# Editing a nanobody against a barnacle peroxiredoxin

The surface this nanobody covered was formed mainly by an exposed loop bearing a phenylalanine and a neighboring helix with acidic and aromatic side chains. It belongs to peroxiredoxin-6-like isoform X2 from Amphibalanus amphitrite. All structures here were predicted, and every outcome was calculated from their interfaces rather than measured.

Target sequence: MVVLGEIFPNFEAESTEGHIRFHDFIRGSWCILLAHPSDFTPVCTTEMGAAAKMAPALLRRGVKMACISCDPVSSHKTWIEDIRAYNGLGSGPFPFPIISDEERQLAKKLGMIDPDEPRFDNKPATARAVFIIGPDLRLKLSMLYPGTTGRNFAEIQRIMESLLVTAKHKVVTPEQWQTRRPIRRKPVSEEQAPVEEPERRNTRRAWLAKSVSWCRS

Starting nanobody (VHH): QVQLVESGGGLVQPGGSLRLSCAASGISLRDANTGWYRQAPGKQRELVARSIGGTFIAYADSVKGRFTISRDNDKSTVYLQMNSLKPEDTAVYYCNIAYRSEETGRIEQSWGQGTQVTVSS

Predicted complex (target, then binder):
Amino acid sequence: MVVLGEIFPNFEAESTEGHIRFHDFIRGSWCILLAHPSDFTPVCTTEMGAAAKMAPALLRRGVKMACISCDPVSSHKTWIEDIRAYNGLGSGPFPFPIISDEERQLAKKLGMIDPDEPRFDNKPATARAVFIIGPDLRLKLSMLYPGTTGRNFAEIQRIMESLLVTAKHKVVTPEQWQTRRPIRRKPVSEEQAPVEEPERRNTRRAWLAKSVSWCRS
Amino acid sequence: QVQLVESGGGLVQPGGSLRLSCAASGISLRDANTGWYRQAPGKQRELVARSIGGTFIAYADSVKGRFTISRDNDKSTVYLQMNSLKPEDTAVYYCNIAYRSEETGRIEQSWGQGTQVTVSS
């Protein structure tokens, strides 16, 4: 397993954008790597919509995104169309690669395998994970969620902002810090705060989890 | 073995209607994502209609209000009702289903062979 401050694995894999050598993909940027259990499922579909919406603004700030699962690339390519349709996304290029870890090499190395929960034949189930890797190729933050708990992408964005600010300045951020809240020292706060989109807040995501949670297995 | 068999294509005059069927054997549609795609000569395949989890439905802008996707879970069949057909709807239409495989427990996808729809003007 990779711990905070260690060099993140330089894995190679196929993706929706072709072959990737992970350290070359990052090259001088931050990276948010999102692992998901399975393509086409309701929770994962809502999560990728949220990720796709935030990705362009993050890229302009030197933060790349990528997703990974054990599904084949052909699955990822068809699934992108479901992600667009469900989340009301445009027809432009999908903003990040979706990587295939069919042999579970990376899932095992990153501790995303639960050997006590075999869900796919004799193959273990995988978790929902977030890894944030810095420009120095070291792991800066990780989150591990069970398959039944959708991730909060407003929170992922909030912690990414904190990492950007604290990497740039000698400051710390308090509990529930937002980019518009003062930090403890005379900091240079981020100039651009997230714009809240009222029509797409929480209600839709809560409904989806409720309507399909028993149908996921 | 999952097989998707499409039917209902053919030649129709502008303004006419067709109903496409996709009979799926070896799977349950209950939790499946189902959809129709089309590919006109010289064009990339495009999404026409998608039913995600049986509760959310999306249509391409070019067909909204004219086409309706539906399913019969008991017959394991997906439908596309196509009304007010236009010459630009001429294409090969494909059924796609993403489902949980009983053999592997994973989400897999299958494509039908395609059925030709021709709207002559």
């Amino acid at each position: 397993m990779v711990v905070l401050g260690e060099i993140f694995p330089n894995f190679e894999a196929e993706s929706t954008e072709g072959h990737i050598r992970f350290h070359d993909f990052i090259r001088g940027s931050w990276c948010i790597l999102l692992a998901h259990p399975s393509d086409f499922t309701p929770v994962c579909t809502t999560e990728m919509g949220a990720a796709a919406k935030m990705a362009p603004a993050l890229l302009r700030r030197g933060v790349k995104m990528a997703c990974i699962s054990c599904d084949p690339v052909s699955s990822h390519k068809t699934w992108i169309e479901d992600i667009r349709a469900y989340n009301g996304l445009g027809s432009g290029p999908f903003p990040f690669p979706i990587i295939s870890d069919e042999e579970r090499q990376l899932a095992k190395k990153l501790g995303m395998i639960d050997p006590d929960e075999p869900r796919f034949d004799n193959k273990p189930a995988t978790a929902r994970a977030v890894f944030i890797i810095g420009p120095d190729l070291r792991l800066k933050l990780s989150m591990l969620y069970p398959g039944t708990t959708g991730r909060n992408f407003a929170e992922i964005q909030r912690i990414m902002e904190s990492l950007l600010v604290t990497a740039k300045h000698k400051v710390v951020t308090p509990e529930q810090w937002q980019t518009r809240r003062p930090i403890r020292r005379k900091p240079v706060s981020e100039e651009q705060a997230p714009v809240e989109e009222p029509e797409r807040r929480n209600t839709r995501r809560a409904w989806l989890a409720k309507s399909v949670s028993w149908c996921r297995s | 073995q999952v097989q998707l068999v499409e039917s209902g294509g053919g030649l129709v005059q502008p303004g006419g209607s067709l109903r496409l069927s996709c009979a799926a054997s070896g799977i349950s549609l209950r939790d499946a994502n189902t959809g129709w795609y089309r590919q006109a000569p010289g064009k990339q395949r495009e999404l026409v209609a998608r039913s995600i989890g049986g509760t959310f439905i999306a249509y391409a802008d070019s067909v909204k209000g004219r086409f309706t996707i539906s399913r019969d879970n008991d017959k394991s069949t997906v439908y596309l009702q196509m009304n007010s057909l236009k010459p630009e709807d001429t294409a090969v239409y494909y059924c796609n289903i993403a489902y949980r495989s009983e053999e592997t427990g994973r989400i897999e996808q299958s494509w039908g062979q395609g059925t030709q729809v021709t709207v002559s003007s």

Numbering runs sequentially along each chain and follows no antibody scheme. At the outset, the binder's A98, I107 and Q109 in CDR3 lay against target F40. In CDR2, R50 formed a salt bridge with target D82, while I52 and F56 rested on target Y86. Each variant was compared with the baseline, the best design up to that point.

## D31L

Binder D31, in CDR1, had no consistent contact with the target. Replacing it with leucine gave a much poorer predicted binder, for which no reliable pose emerged. The contacts did not explain this, although the aspartate may have supported the loop's shape.

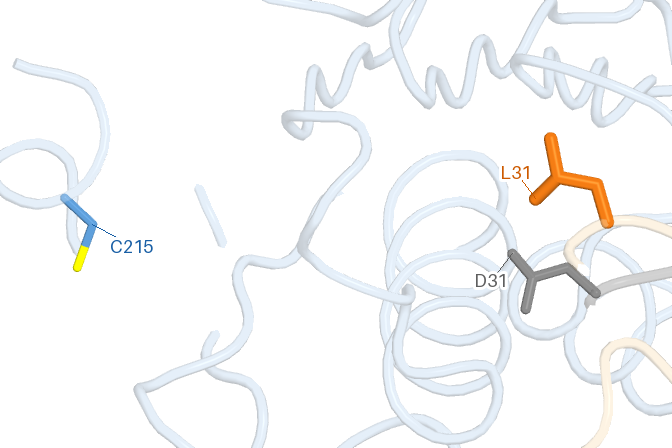
D31L is shown near target C215, with the old side chain in gray, the new one in orange and the target in blue. Only one of the repeated predictions is pictured each time, with dashes for its possible hydrogen bonds; the text counts only contacts that most of the models share.

## G105Y

In CDR3, binder G105 only grazed target F120. A tyrosine here was predicted to be harmless but no improvement. Its ring lay against target P118 and F120, so there was room for it, yet the added contact did not earn it a place in the baseline.

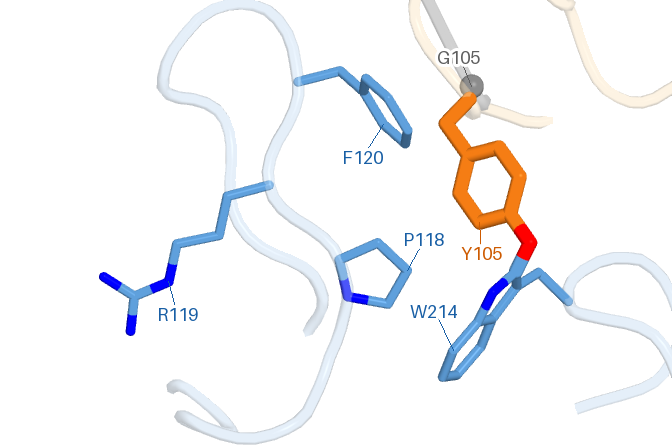
G105Y is shown with target P118, R119, F120 and W214.

## I52L

Binder I52, in CDR2, rested against target D82 and Y86. The change to leucine was computed to be favorable and was carried forward. Leucine touched the same two residues, so no new partner accounted for the gain. Moving the branch one carbon farther from the backbone may simply have eased the fit.

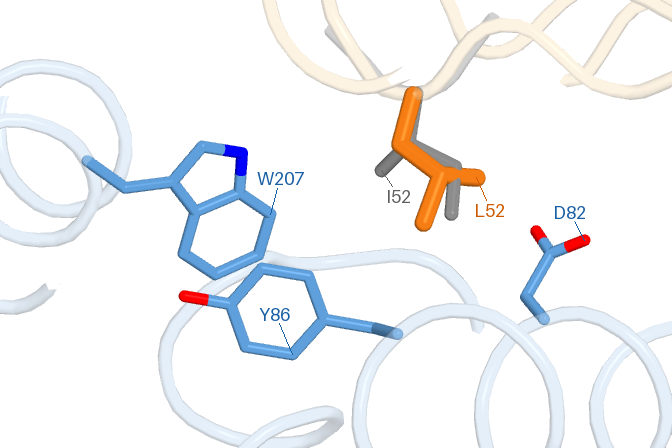
I52L is shown with target D82, Y86 and W207.

## A58I

Farther along CDR2, binder A58 scarcely reached target A85. The isoleucine variant scored above the baseline and replaced it.

I58 packed against both A85 and Y86 of the target, and the pose shifted. In the binder's framework, Y37 gained a hydrogen bond to target D82, and L47 settled onto target D82 and A85. Meanwhile binder N33 lost its bond to D82, and binder L52 left D82 and Y86. The larger hydrophobic side chain probably filled space beside the helix, though the benefit could also have come from the wider reseating.

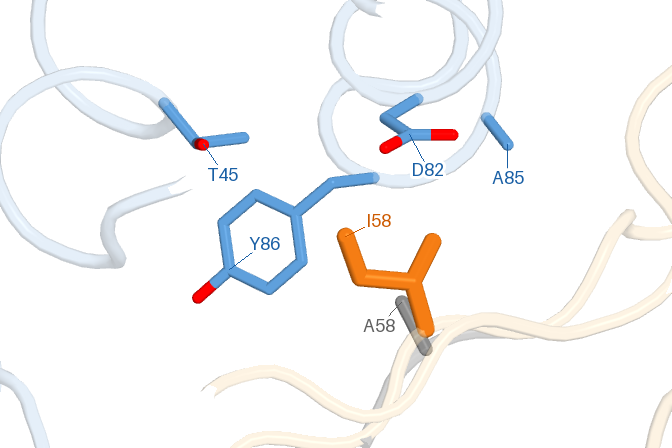
A58I is shown with target T45, D82, A85 and Y86, the old binder superimposed on the new pose.

## E102I

The binder's E102, in CDR3, had no lasting partner on the target. Isoleucine in its place was predicted to be harmful and was dropped. It just brushed target D121. Elsewhere, binder R100 came close to the like-charged target R104, binder L47 left target A85, and binder T55 lost a hydrogen bond to the backbone of target S211. A hydrophobic, beta-branched residue with so little to bury against may have disturbed the loop.

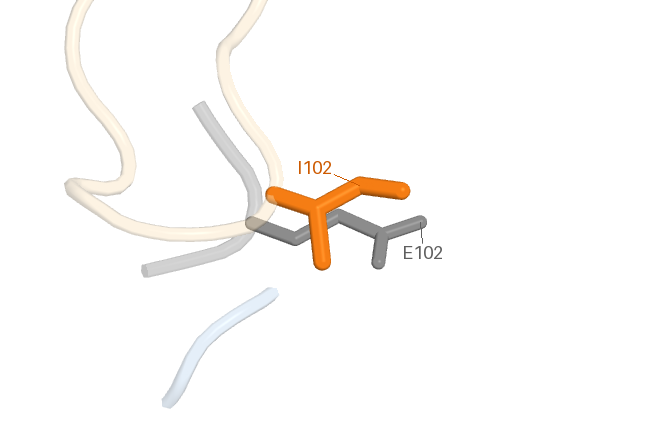
E102I is shown with no target residue near enough to draw.

## R106Y

Binder R106, in CDR3, formed salt bridges with the target's E102 and E103, while also lying near the positive target K123. With tyrosine here the design was far inferior by the score, and the model could not place it with confidence. Tyrosine cannot form those salt bridges, a plausible cause that the uncertain pose could not confirm.

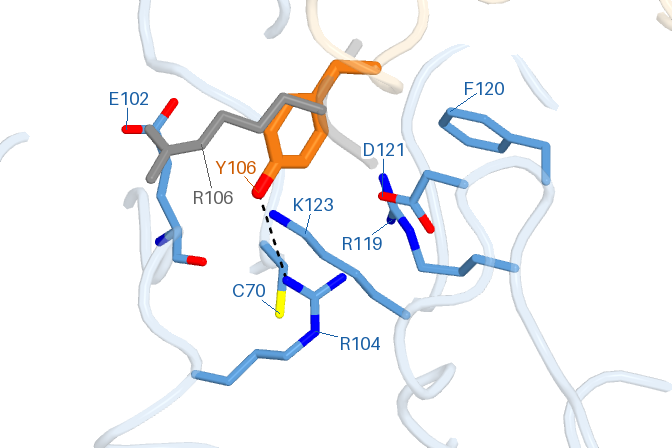
R106Y is shown with target C70, E102, R104, F120 and K123 among its neighbors.

## T55D

In CDR2, binder T55 lay against target S211 and hydrogen-bonded to its backbone. Aspartate scored level with the baseline and was not adopted on this occasion. It kept only a glancing contact with S211, while binder F56 gained target T46 and binder I58 gained target D82. Either the hydrogen bond was worth little or the new packing made up for it.

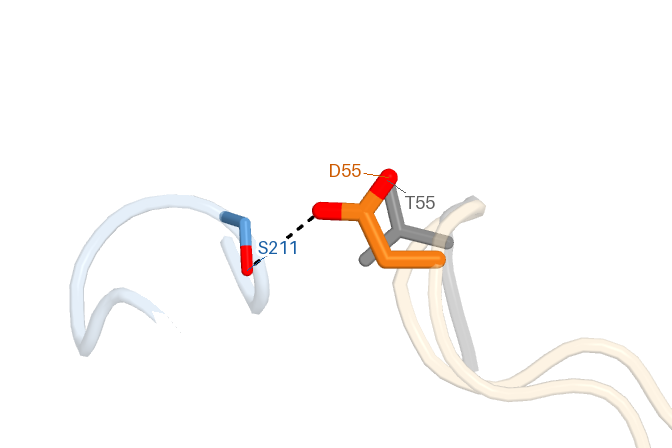
T55D is shown with target S211.

## I107K

Binder I107 sat in CDR3 among target D39, F40, D71, S75 and W214. Changing it to lysine was computed to be strongly unfavorable.

The lysine formed a hydrogen bond to target S38 and a salt bridge with target D71, but binder R100 lost those very interactions, and binder T55 lost its bond to target S211. The edit seems to have traded broad packing for polar contacts that the binder already had. T55 and I107 both stayed in the baseline.

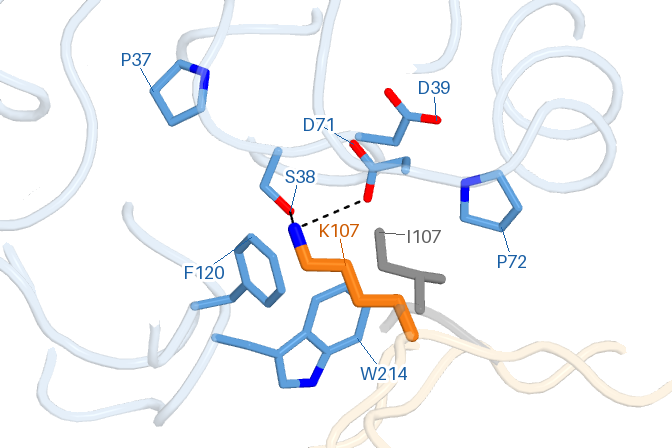
I107K is shown with target S38, D39, D71 and W214 among its neighbors.

## G53L

Binder G53, in CDR2, made only a faint contact with target S211. The leucine variant scored far below the baseline. The new side chain found no stable partner, binder T55 lost its bond to target S211, and binder F56 came away from target W207. Its bulk may have displaced the loop without offering anything in return.

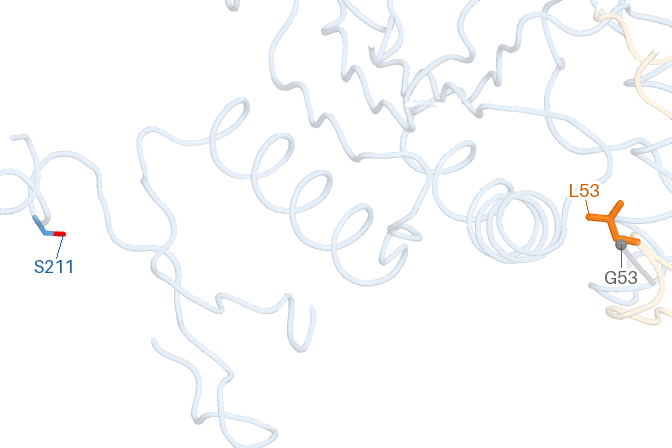
G53L is shown with target S211.

## N33A, T55D, I107K and Q109L

In CDR1, binder N33 hydrogen-bonded to the backbone of target F40 and touched target W214. Binder T55 still held target S211, and I107 retained its broad packing around target F40. Binder Q109, in CDR3, hydrogen-bonded to target T78 and the backbone of target S74. Together, the four edits made a better predicted binder, and all entered the baseline.

A33 now just grazed F40, and D55 had no regular contact. K107 hydrogen-bonded to target S38 and the backbone of target D39, and its own backbone bonded to target D71. L109 packed against target F40, S75 and T78. Binder R100 again lost its salt bridge with D71, while binder T104 gained a backbone hydrogen bond to target R104.

On their own, T55D had been neutral and I107K very harmful by the score, so context mattered. Perhaps leucine supplied the hydrophobic cover on F40 that the lysine gave up. Neither N33A nor Q109L was tested alone, however, so no single edit could take the credit.

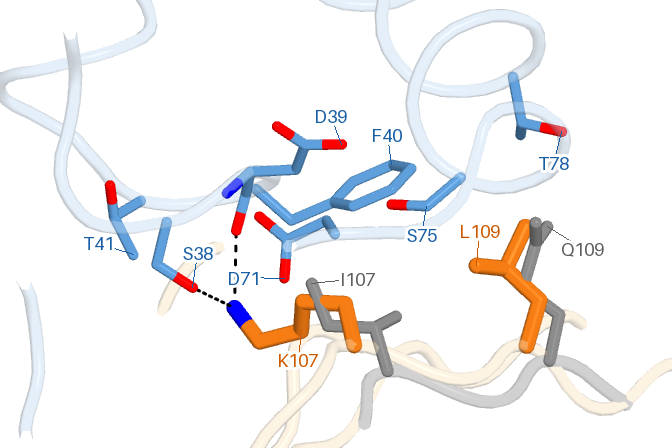
I107K and Q109L are shown with target S38, D39, F40, D71, S75 and T78.

## R100K, T104I, K107R and L109I

All four positions lay in the binder's CDR3. R100 touched target F120 and sat near target R104, to which the backbone of T104 was bonded. K107 engaged target S38, D39 and D71, and L109 covered target F40, S75 and T78. The combination was predicted to be very harmful and was discarded.

K100 stayed on F120, and R107 kept the lysine's hydrogen bonds. However, I104 lacked the backbone bond, I109 no longer reached T78, and binder R106 came off target D71. Several small losses may have added up, but their shares could not be separated.

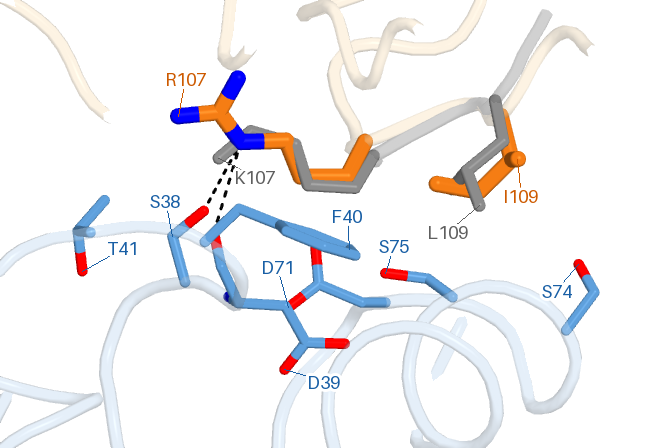
K107R and L109I are shown with target S38, D39, F40, D71 and S75.

## A98R

Binder A98, near the base of CDR3, sat against target F40. Arginine here made a much poorer predicted binder.

It still touched F40 and added a salt bridge with target D71 and a hydrogen bond to the backbone of target D39. But the pose shifted, and binder T104 and G105 both lost their backbone bonds to target R104. Accommodating so long a side chain probably cost more than its new interactions returned.

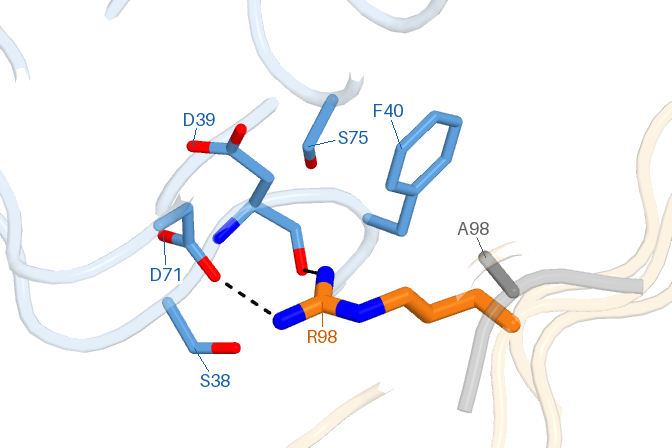
A98R is shown with target S38, D39, F40, D71 and S75.

## G53T

In this baseline, binder G53 had no consistent target contact. Threonine was computed to be neutral and was not kept. It lightly touched target P42. Glycine was therefore not essential here, and the contrast with leucine could reflect either the smaller side chain or the changed baseline.

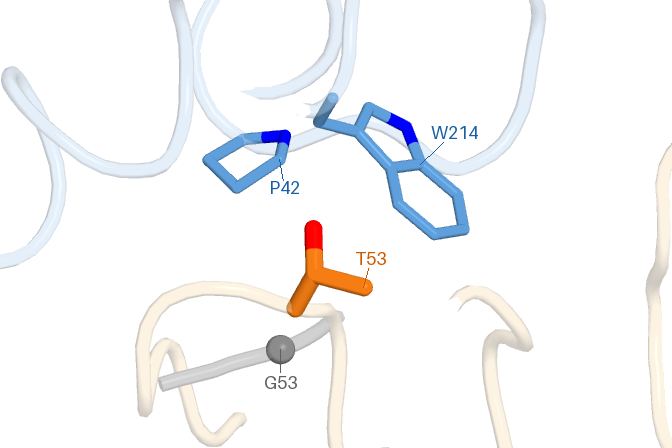
G53T is shown with target P42 and W214, the old binder superimposed on the new pose.

## L52F

By now binder L52 lay over target F40, T41 and P42. Phenylalanine scored about the same, so leucine stayed. The ring covered the same three residues, while binder L47 lost contact with target E81. The site appeared to accept a larger hydrophobic group without rewarding it.

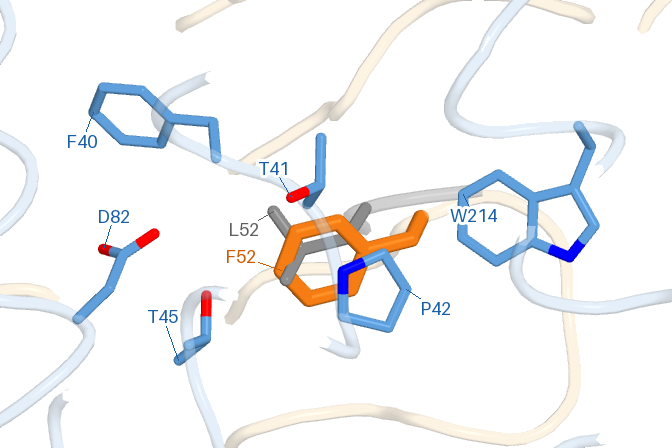
L52F is shown with target F40, T41, P42, T45, D82 and W214.

## F56W, E102W, E103Q and G105Y

Binder F56, in CDR2, packed against target P42, T46 and Y86. In the binder's CDR3, E102 was free of steady contacts, E103 brushed target K123, and the backbone of G105 bonded to target R104. This variant fell far below the baseline in score and was set aside.

W56 kept the same partners, W102 found none, and Q103 made a backbone hydrogen bond to K123. Y105 retained its bond and added packing on target F120, K123 and A125. Elsewhere, binder L52 lost target T41 and binder R100 lost F120. Three bulkier aromatics may have crowded the fit, but the contacts singled out no culprit.

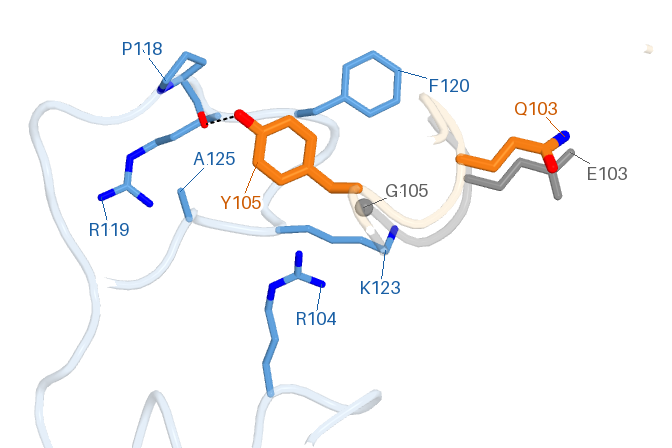
G105Y and E103Q are shown with target R104, F120, K123 and A125 among their neighbors.

## L52S, R100Q, R106P and L109K

Binder L52 and L109 both touched target F40, and binder R100 lay on target F120. Binder R106 packed against target D71 and P72 and hydrogen-bonded to the backbone of target C70. Changing all four was computed to be highly unfavorable, left no trustworthy pose, and was not carried forward. Two hydrophobic contacts had been made polar and a proline introduced into CDR3, any of which could have contributed.

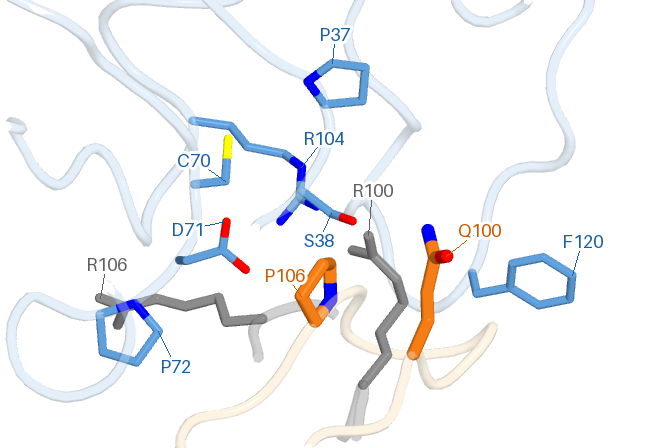
R106P and R100Q are shown with target C70, D71, P72, R104 and F120 among their neighbors.

## R106Y in the current baseline

Here binder R106 was changed alone, starting from its contacts with target C70, D71 and P72. The tyrosine variant was inferior by the score, though by less than in the earlier background. It packed against target C70 and R104, and binder F56 gained target W207. But the hydrogen bond to C70 and the packing on D71 and P72 were gone, as was the bond from binder G105 to R104. In both settings, a flexible, positive side chain seemed better suited to this largely acidic region.

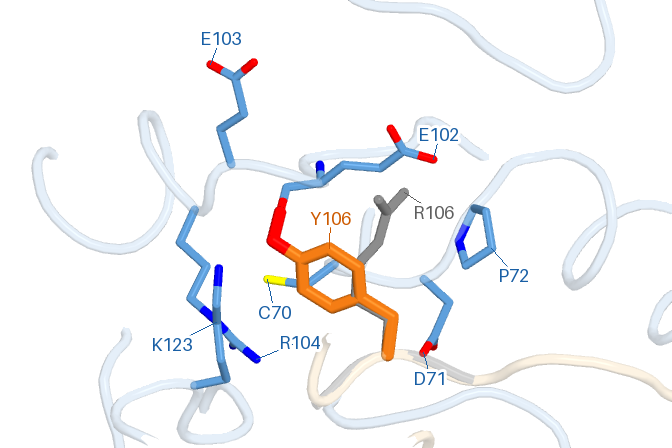
R106Y is shown with target C70, D71, P72, E102 and R104, the old binder superimposed on the new pose.

## E102R

The binder's E102 still had no regular target partner. Reversing its charge with arginine was predicted to be harmless, with no gain to justify keeping it. The arginine skimmed target F120 and D121, and binder R106 lost its packing on target D71. Alongside the isoleucine result, this suggested that being polar mattered more here than the sign of the charge.

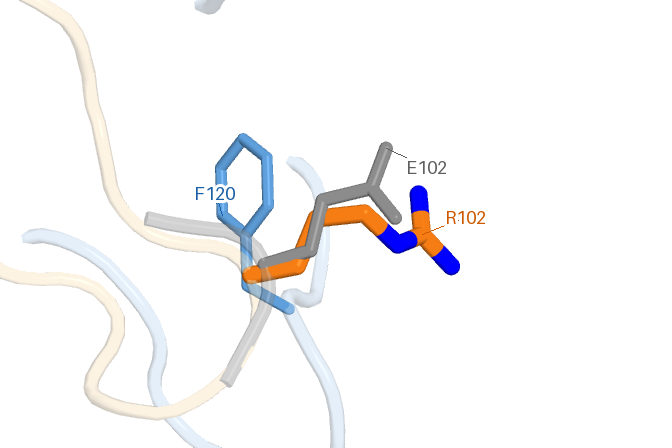
E102R is shown with target F120, the old binder superimposed on the new pose.

## The resulting design

The best design combined I52L and A58I with N33A, T55D, I107K and Q109L. It was a far better predicted binder than the starting nanobody, and its interface was modelled with confidence.

Final sequence: QVQLVESGGGLVQPGGSLRLSCAASGISLRDAATGWYRQAPGKQRELVARSLGGDFIIYADSVKGRFTISRDNDKSTVYLQMNSLKPEDTAVYYCNIAYRSEETGRKELSWGQGTQVTVSS

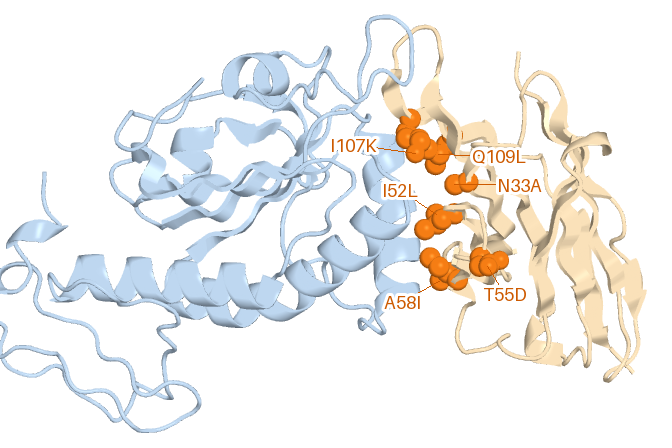
The whole final complex is shown with the target in pale blue, the binder in pale orange and the side chains that differ from the start as orange spheres.

## What the target wants from a binder

The predictions favored hydrophobic cover around target F40, provided by leucine or phenylalanine at binder position 52, a small alanine at 98, and leucine at 109, the last tested only alongside other edits. On the helix, they favored isoleucine at binder 58, which joined F56 against target Y86. Target D82 was met by a salt bridge from binder R50 and a hydrogen bond from binder Y37, although neither position was varied.

Along the polar edge, the models preferred arginine at binder 106, beside target C70, D71 and P72. Lysine at binder 107 bonded to target S38, D39 and D71, but was favored only with its companion edits. Backbone bonds from binder 104 and 105 to target R104 were also present, and one or both were lost in several lower-scoring variants.

The predictions argued against arginine at binder 98, tyrosine at 106, and aliphatic replacements with little to pack against, as at 31, 53 and 102. A new salt bridge was no guarantee of better predicted binding when it displaced contacts already in place.